# Side-chain substitutions in a minibinder against a rotifer TIR domain

How does a small protein hold on to a surface that mixes hydrocarbon with charge, and helices with loops? Nonpolar groups need close-fitting cover, while polar groups that give up water need new partners. That is the problem posed by this site on a TIR domain-containing protein from Rotaria socialis. All structures and binding outcomes here are computational estimates, and none has been measured.

Target sequence: MMSYEPGNQSFVHDVYEELKKEHIPVSKNKPLGDMNTFSKRAAEITNSLAICVIMTQAYQASELAEKELGFAHKEKIPLIPCLLTPDWKPTGWLALLTANLEQIVFQSSDPMSRAESMNELVNHIRVTILRVPAFQFPGKTTPFKSHI

Starting binder, 93 residues: MRVLEVEVEKLAKGVYVAKVEAEMELEDLNEGAKEIVEKILEEFGLDDAKYILMAVRFRDSKGKIYLAYFKITIDQKRGKIADIELFDLEPLQ

This is the structural model for those sequences.
């Protein structure tokens, strides 16, 4: 799931296309909206393996973003912070909720640096999926024996 | 190399997640990963597998613990490994 303010929809589209290309299952979701959609949004958050947070000044200024991310944190959904403005740092509630998390920094001035940051994001999503405890992925479990 | 535990889950059509605990030396990791995937394909019969995301938590003979992350591409027509990419490796303590 992607948590973003509407002004970043183009960037989020690029992320969706990269995840699709890399065979990572993702459902497209709407940007931050009005309060009438929050109950459906809560279900989307609860069913997510991870949430990519598109951090900008506009995102941090959004009361809806604070409620959405606060709920995700309370539900213990893993957060993946993406910083689109490298000259700016989150403060307040956003800094608190993303403390001690590795951030993916996107620089817009260099196409090679942007591609490297996108690949870093994809790999971080893969690692986050794999770090979910085995007990949360019910399936076949078979101990292998070695004769060593 | 000794494989201690394997858990496999279907993430999506043709995409699987594997979590493995093993004992091996770090220098054997690439060959060990290949052997583990071959065992997974045989044991679990993943006939539709195209991609496997695999985490291997392993301990070497000195007691150091590592967590290695792989993206595995399968040639579905042949049922064989087409590619093994180690995309992250971190020591654990």

Every substitution is in the binder. Each variant is made from, and compared with, the best design so far, called the parent sequence.

## Met1Arg, Lys71Glu and Phe87Pro

Q: What happens with arginine at the N-terminus, a charge reversal in strand 4 and proline in strand 5?

A: Predicted affinity decreases, and no reliable bound arrangement emerges. In the parent, Lys71 forms a salt bridge with target Glu22, and Phe87 rests against target Asn123, Arg126 and Val127; Met1 has no lasting contact. Glutamate could repel Glu22, while proline removes an aromatic ring and a backbone hydrogen-bond donor. Either might contribute.

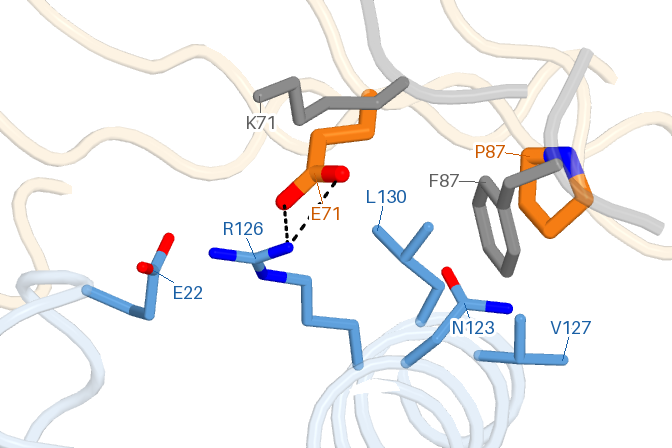
Phe87Pro and Lys71Glu near target Glu22, Asn123, Arg126 and Val127, with old side chains gray, new ones orange and target residues blue. The close-ups each come from a single predicted structure, whose polar contacts are dashed; the text counts only contacts that most of the models share.

## Leu4Tyr, Val15Leu and Tyr69Trp

Q: How do larger side chains in strands 1, 2 and 4 fare?

A: They are predicted to impair binding, and the binder's placement is uncertain. The parent's Tyr69 covers target Val127 and Leu130 and hydrogen-bonds to Arg131, a fit that the bulkier tryptophan, with no hydroxyl, may not reproduce. Binder Val15 only grazes target His23, and Leu4 has no regular partner.

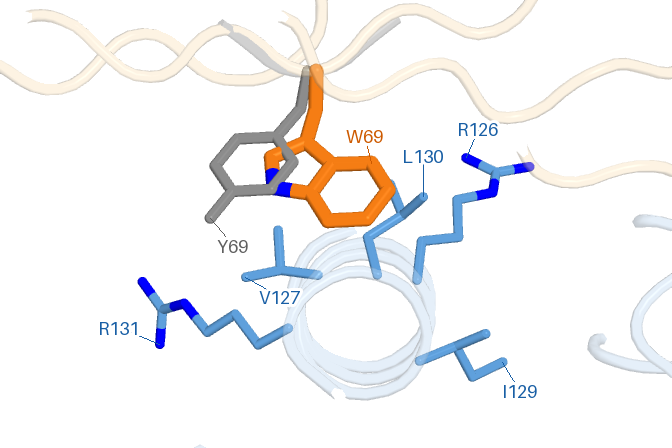
Tyr69Trp, overlaid on the parent's pose, near target Val127, Leu130 and Arg131.

## Lys19Leu and Ile40Thr

Q: What if strand 2 trades a charge for hydrocarbon while the helix gains a hydroxyl?

A: The modelled interaction gets weaker, with no dependable pose. The parent's Lys19 hydrogen-bonds to the backbone of target Leu130 and Val132 and lies against Leu130 and Phe137. Leucine's side chain cannot donate those bonds. Binder Ile40 has no steady target contact, though replacing it could affect the fold.

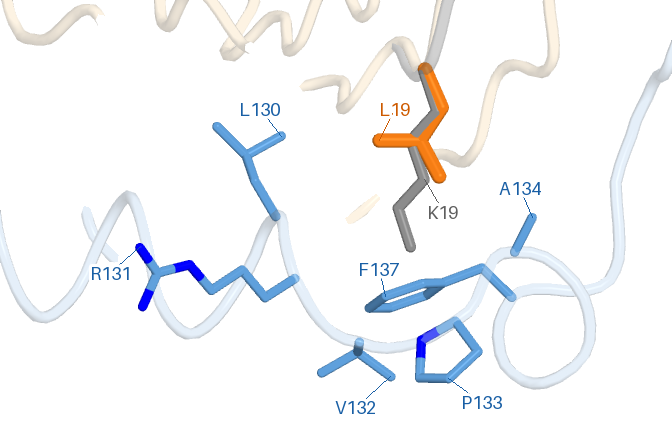
Lys19Leu, overlaid on the parent's pose, near target Leu130, Val132 and Phe137.

## Val3Thr, Phe44Ile and Glu90Asp

Q: What follows from a polar swap in strand 1, a ring removed from the helix and a shorter acid in strand 5?

A: Predicted binding is essentially unchanged. Of these binder positions, only Glu90 consistently engages the target, through a salt bridge with Arg131. Aspartate keeps the charge, but the variant's pose is too uncertain to show whether the bridge survives. The parent is retained.

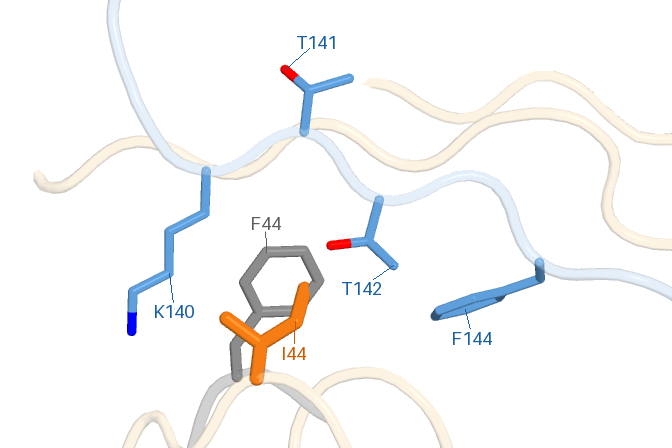
Phe44Ile, overlaid on the parent's pose, near target Lys140, Thr141, Thr142 and Phe144.

## Lys10Pro and Leu67Thr

Q: How does the binder respond to proline in strand 1 and threonine in strand 4?

A: Predicted affinity increases greatly, making this the new parent. Neither original residue has a steady target contact, nor does Thr67, but Pro10 now sits against target Gly139. Binder Val6 gains a backbone hydrogen bond with target Phe144, and binder Phe44 packs against that residue, although Tyr69 loses its bond to target Arg131. Proline may shape the strand to receive this loop, but its effect is not separated from threonine's.

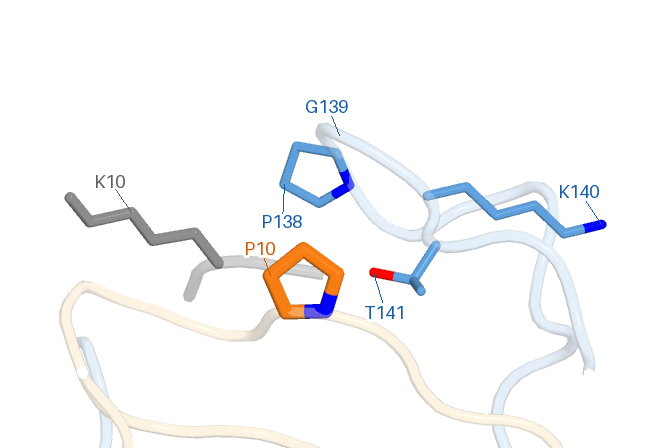
Lys10Pro beside target Pro138, Gly139, Lys140 and Thr141.

## Leu11Ile and Ala12Arg

Q: What do a shifted branch and a long cation do in strand 1?

A: Predicted binding is sharply reduced, and no convincing complex forms. In the parent, Leu11 and Ala12 both meet target Pro25, with Leu11 also reaching Ile129. Isoleucine's different shape and arginine's size and charge may each suit this nonpolar patch poorly.

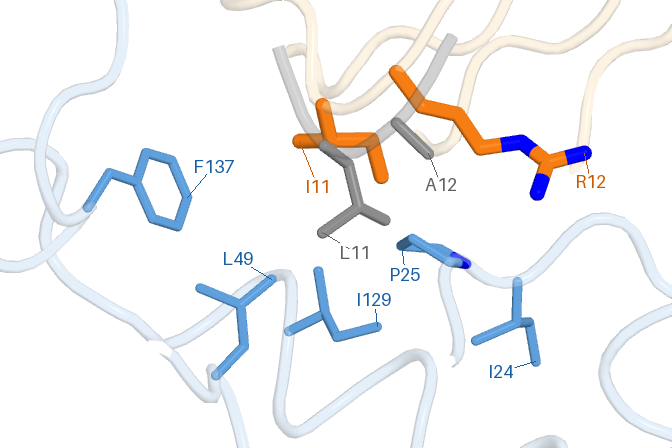
Leu11Ile and Ala12Arg near target Pro25, Leu49 and Ile129.

## Val3Ile, Val17Ala and Leu53Glu

Q: What comes of resizing two valines and placing an acid in strand 3?

A: The modelled interface deteriorates greatly. Glu53 keeps leucine's contacts with target Arg126 and Leu130 and adds a salt bridge to Arg126, but holding a charge against Leu130 may cost more than the bridge returns. Binder Ala17 still meets target Phe137, while position 3 leaves Ile148 and merely skims Ser146 and His147. Binder Leu11 also loses target Pro25, and Lys19 its bond to the Leu130 backbone.

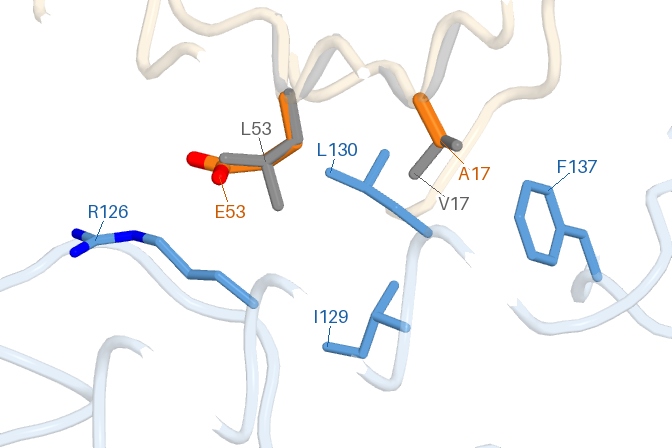
Leu53Glu and Val17Ala near target Arg126, Ile129, Leu130 and Phe137.

## Val6Trp, Lys39Tyr and Phe87Asp

Q: How does it go when strand 1 and the helix gain rings and strand 5 loses one?

A: Predicted affinity decreases steeply, leaving the binding geometry unresolved. The parent's Val6 pairs its backbone with target Phe144, Lys39 touches Ser146, and Phe87 covers Asn123 and Arg126. Aspartate, like proline earlier, cannot supply that broad cover, though the added rings might also crowd the interface.

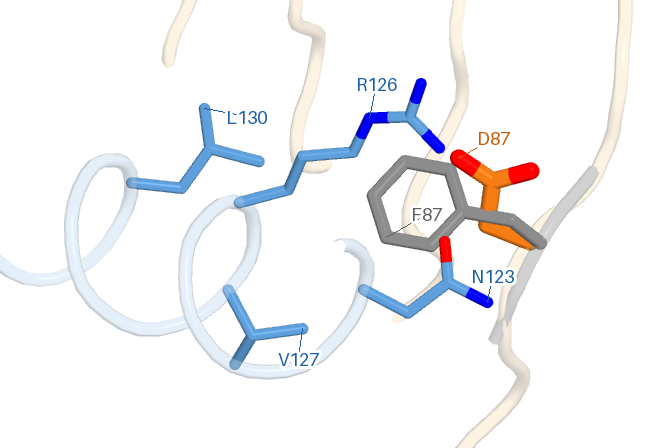
Phe87Asp, overlaid on the parent's pose, near target Asn123, Arg126 and Val127.

## Val15His, Leu53Val and Lys71Trp

Q: What about rings in strands 2 and 4, with a shorter side chain in strand 3?

A: The modelled interaction gets much weaker, without a trustworthy pose. Valine may fall short of target Arg126 and Leu130, which binder Leu53 reaches. Tryptophan forfeits Lys71's salt bridge with target Glu22 and adds considerable bulk. Binder Val15 only brushes target His23, so its contacts say little.

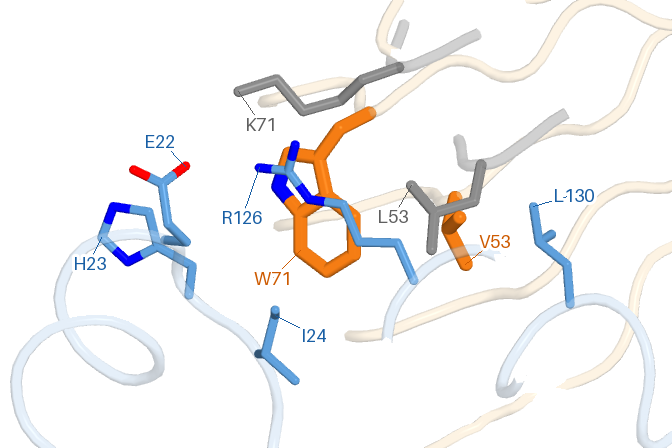
Lys71Trp and Leu53Val near target Glu22, His23, Arg126 and Leu130.

## Glu5Tyr, Glu7Lys, Glu9Ala and Leu53Ile

Q: What happens when strand 1 gives up three acids and a leucine in strand 3 becomes its isomer?

A: Predicted binding is reduced, and the binder shifts. Position 5 moves from target Lys145 to Pro138, position 7 from Pro143 to Phe135 and Thr142, and position 9 from Ala134 and Phe137 to Phe135. Binder Ile53 keeps leucine's partners, but Val6 and Lys19 lose their bonds to the target backbone at Phe144 and Val132, respectively. The new packing apparently does not compensate.

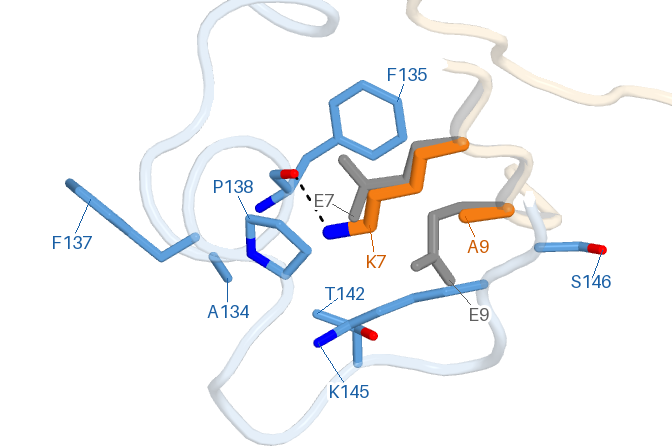
Glu7Lys and Glu9Ala near target Ala134, Phe135, Phe137 and Thr142, with the old binder overlaid on the new pose.

## Ala12Phe and Ala18Gly

Q: How does enlarging an alanine in strand 1 and trimming one in strand 2 turn out?

A: The pair is predicted to impair binding. Binder Phe12 meets target Pro25 just as alanine does, and position 18 remains marginal to target Leu130. Binder Val6 loses its backbone bond with target Phe144. The ring gains no new partner, and glycine may loosen the sheet.

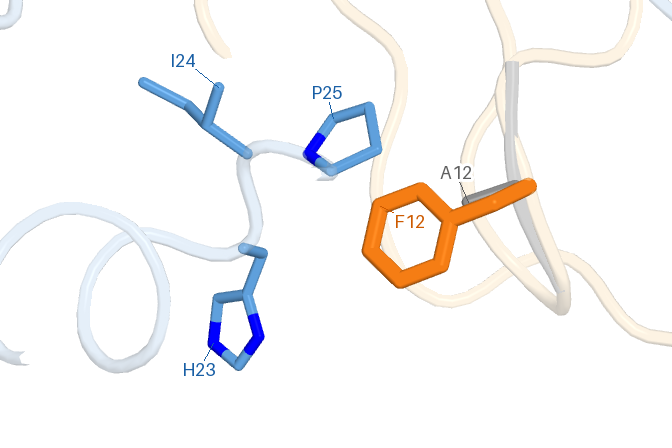
Ala12Phe beside target His23, Ile24 and Pro25.

## Val8Ile, Leu11Ile and Glu43Asp

Q: What do three conservative changes in strand 1 and the helix bring?

A: Predicted affinity decreases, and the pose moves. Binder position 8 trades a glancing contact with target Thr141 for packing against Phe144, which position 43 releases. Ile11 keeps target Pro25 but loses Ile129, suggesting that leucine's reach matters. Binder Val6 again loses its bond with target Phe144, and Glu9 leaves Ala134.

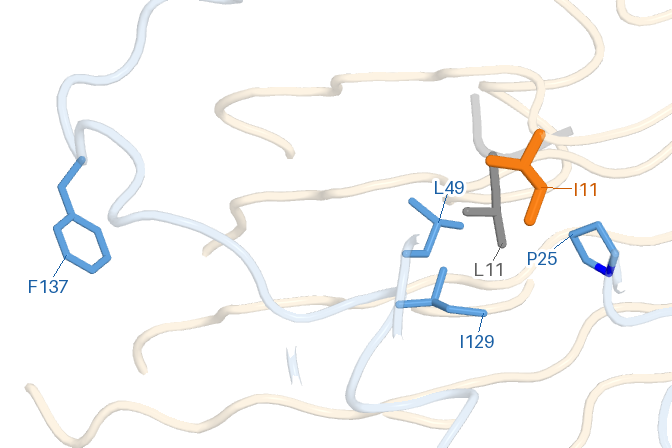
Leu11Ile near target Pro25, Leu49, Ile129 and Phe137.

## Glu9Phe, Tyr51Val and Lys71Asn

Q: What if strand 1 gains a ring, strand 3 loses one and strand 4 drops a charge?

A: The modelled interface improves, and this variant becomes the parent. Phe9 inherits glutamate's contacts with target Ala134 and Phe137, nonpolar partners that plausibly prefer a ring. Val51 still touches target His23, without tyrosine's hydrogen bond. Asn71 gives up the bridge to target Glu22 but settles against Arg126 without lysine's like-charge repulsion, so losing that bridge need not explain the earlier results here.

Binder Val15 and Phe87 also gain packing with target His23 and Val127, respectively, while Lys19 loses its packing against Leu130. No one substitution can be credited.

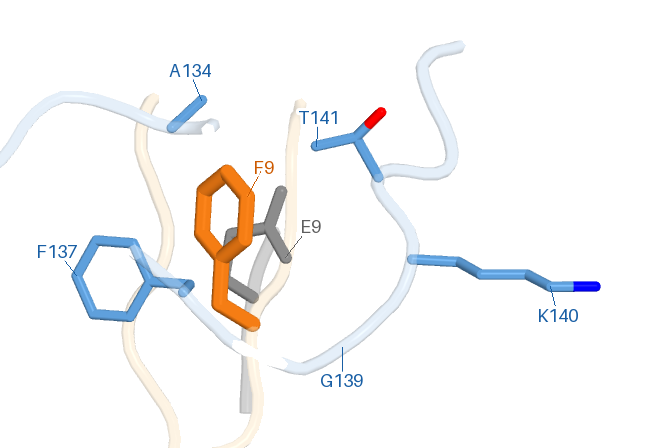
Glu9Phe near target Ala134, Phe137 and Lys140.

## Leu53Tyr and Glu90Tyr

Q: How do tyrosines in strands 3 and 5 perform?

A: Predicted binding is greatly reduced. Tyr53 keeps target Arg126 and Leu130, adds Ile24 and hydrogen-bonds to the Glu22 backbone, and binder Tyr69 regains its bond to target Arg131. However, Tyr90 hardly reaches Arg131, and binder Val15 loses target His23. The missing salt bridge at position 90, or crowding at 53, may outweigh the additions.

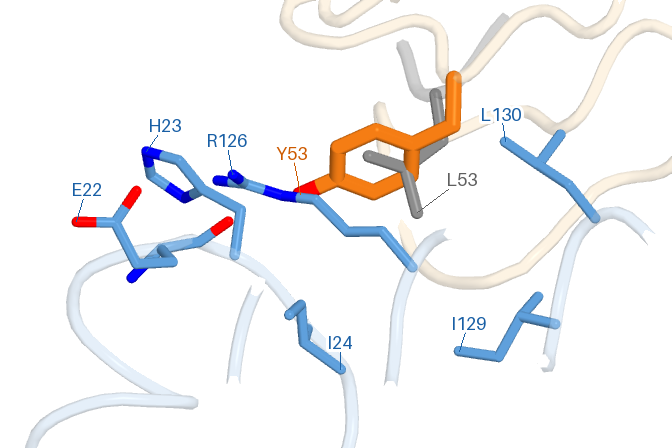
Leu53Tyr near target Glu22, Ile24, Arg126 and Leu130.

## Glu5Trp and Glu85Phe

Q: What results from replacing acids in strands 1 and 5 with aromatics?

A: The modelled interaction gets weaker. Trp5 lies against target Pro143, as glutamate does, and Phe85 only skims target Asn123 and Arg126, the latter also grazed by the original acid. Binder Asn71 gains a hydrogen bond to target Arg126, while Val15 loses His23. These contacts do not clearly explain the decline.

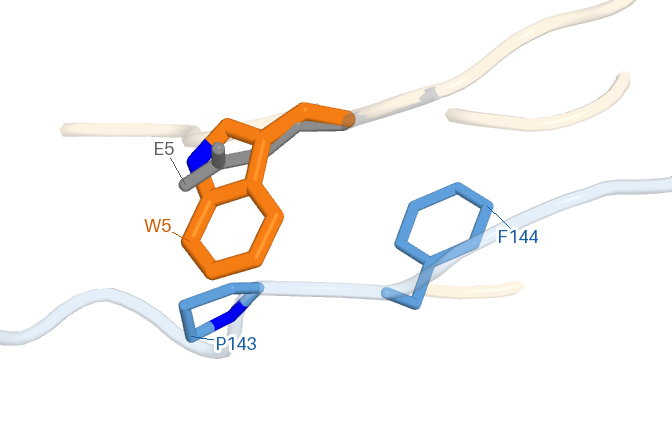
Glu5Trp beside target Pro143 and Phe144.

## Met54Leu and Thr73Lys

Q: What is the effect of a nonpolar swap in strand 3 and a new cation in strand 4?

A: Predicted affinity stays about level, so the parent stands. Binder position 54 is peripheral to target Leu130 either way. Lys73 just reaches target Glu22, which threonine does not, but forms no salt bridge.

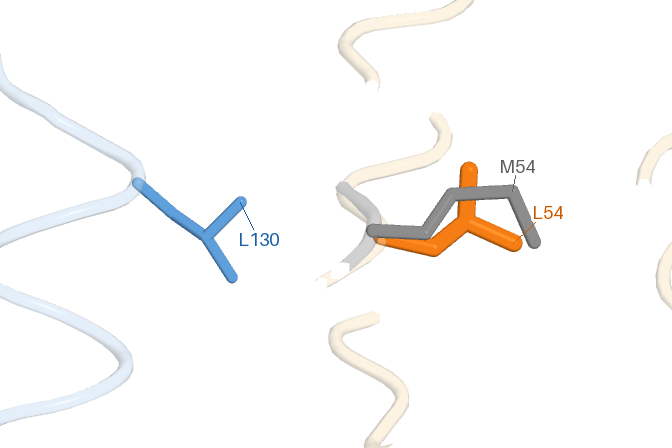
Met54Leu near target Leu130.

## Ala33Gly, Lys39Ala, Glu43Asp and Asp88Lys

Q: What follows from shortening three helix side chains and reversing a charge in strand 5?

A: Predicted binding is improved, and all four are carried forward. Binder Asp43 gains a backbone hydrogen bond with target Phe144, and Tyr69 recovers its bond to target Arg131. Ala39 gives up lysine's contacts with target Ser146 and Ile148, Lys88 only brushes Val127 and Arg131, and position 33 stays out of contact. Shorter side chains may let the target loop approach the helix, but Glu43Asp also appears in a weaker variant, so context probably matters.

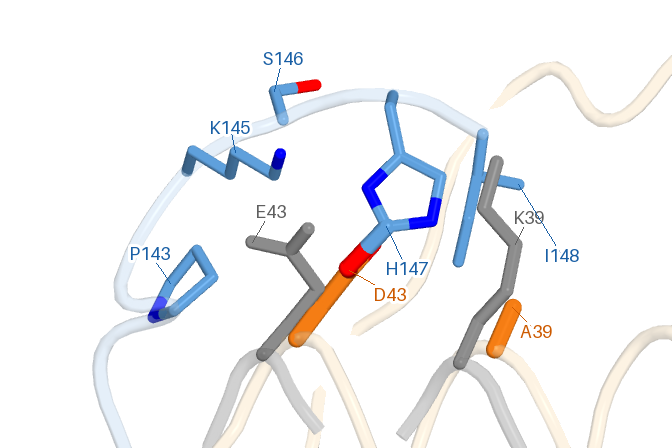
Glu43Asp and Lys39Ala near target Pro143, Lys145, Ser146 and Ile148.

## The resulting design and the target's preferences

That last variant is the best overall, with a confidently modelled interface and far better predicted binding than the start. It carries Glu9Phe, Lys10Pro, Ala33Gly, Lys39Ala, Glu43Asp, Tyr51Val, Leu67Thr, Lys71Asn and Asp88Lys.

Final sequence: MRVLEVEVFPLAKGVYVAKVEAEMELEDLNEGGKEIVEAILEDFGLDDAKVILMAVRFRDSKGKIYTAYFNITIDQKRGKIADIELFKLEPLQ

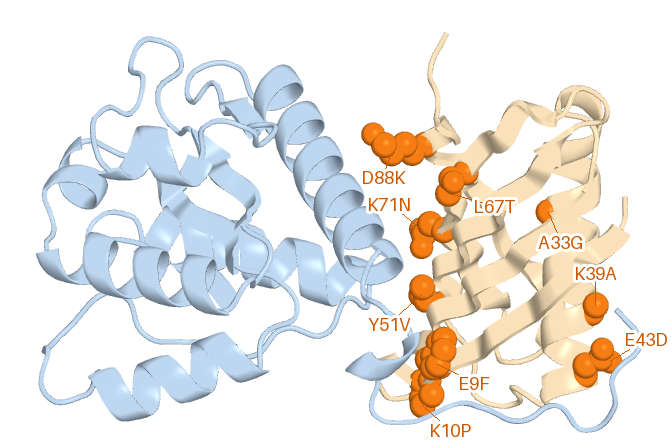
The final complex, with the target pale blue, the binder pale orange and side chains that differ from the start as orange spheres.

The predictions favor well-fitted nonpolar cover: binder Leu53, Ala55, Tyr69 and Phe87 over the target helix bearing Arg126, Val127 and Leu130; Leu11 and Ala12 against Pro25; Val15 and Val51 against His23; and Phe9 and Val17 against Phe137.

They also favor well-placed polar groups: binder Lys19 donating to the target backbone at Leu130 and Val132, Glu90 and Tyr69 engaging Arg131, and a small, neutral Asn71 beside Arg126. Along the target loop, binder Glu7 pairs with Lys140, Phe44 provides packing, and Val8 and Asp43 make backbone bonds with Thr141 and Phe144. Proline at binder position 10 arrives with the largest predicted gain.

The predictions argue against replacing binder Leu11, Lys19, Leu53 or Phe87, enlarging Ala12 or Tyr69, putting acid or bulk at 71, or removing the charge at 90. Because the substitutions come in groups, these preferences remain inferences.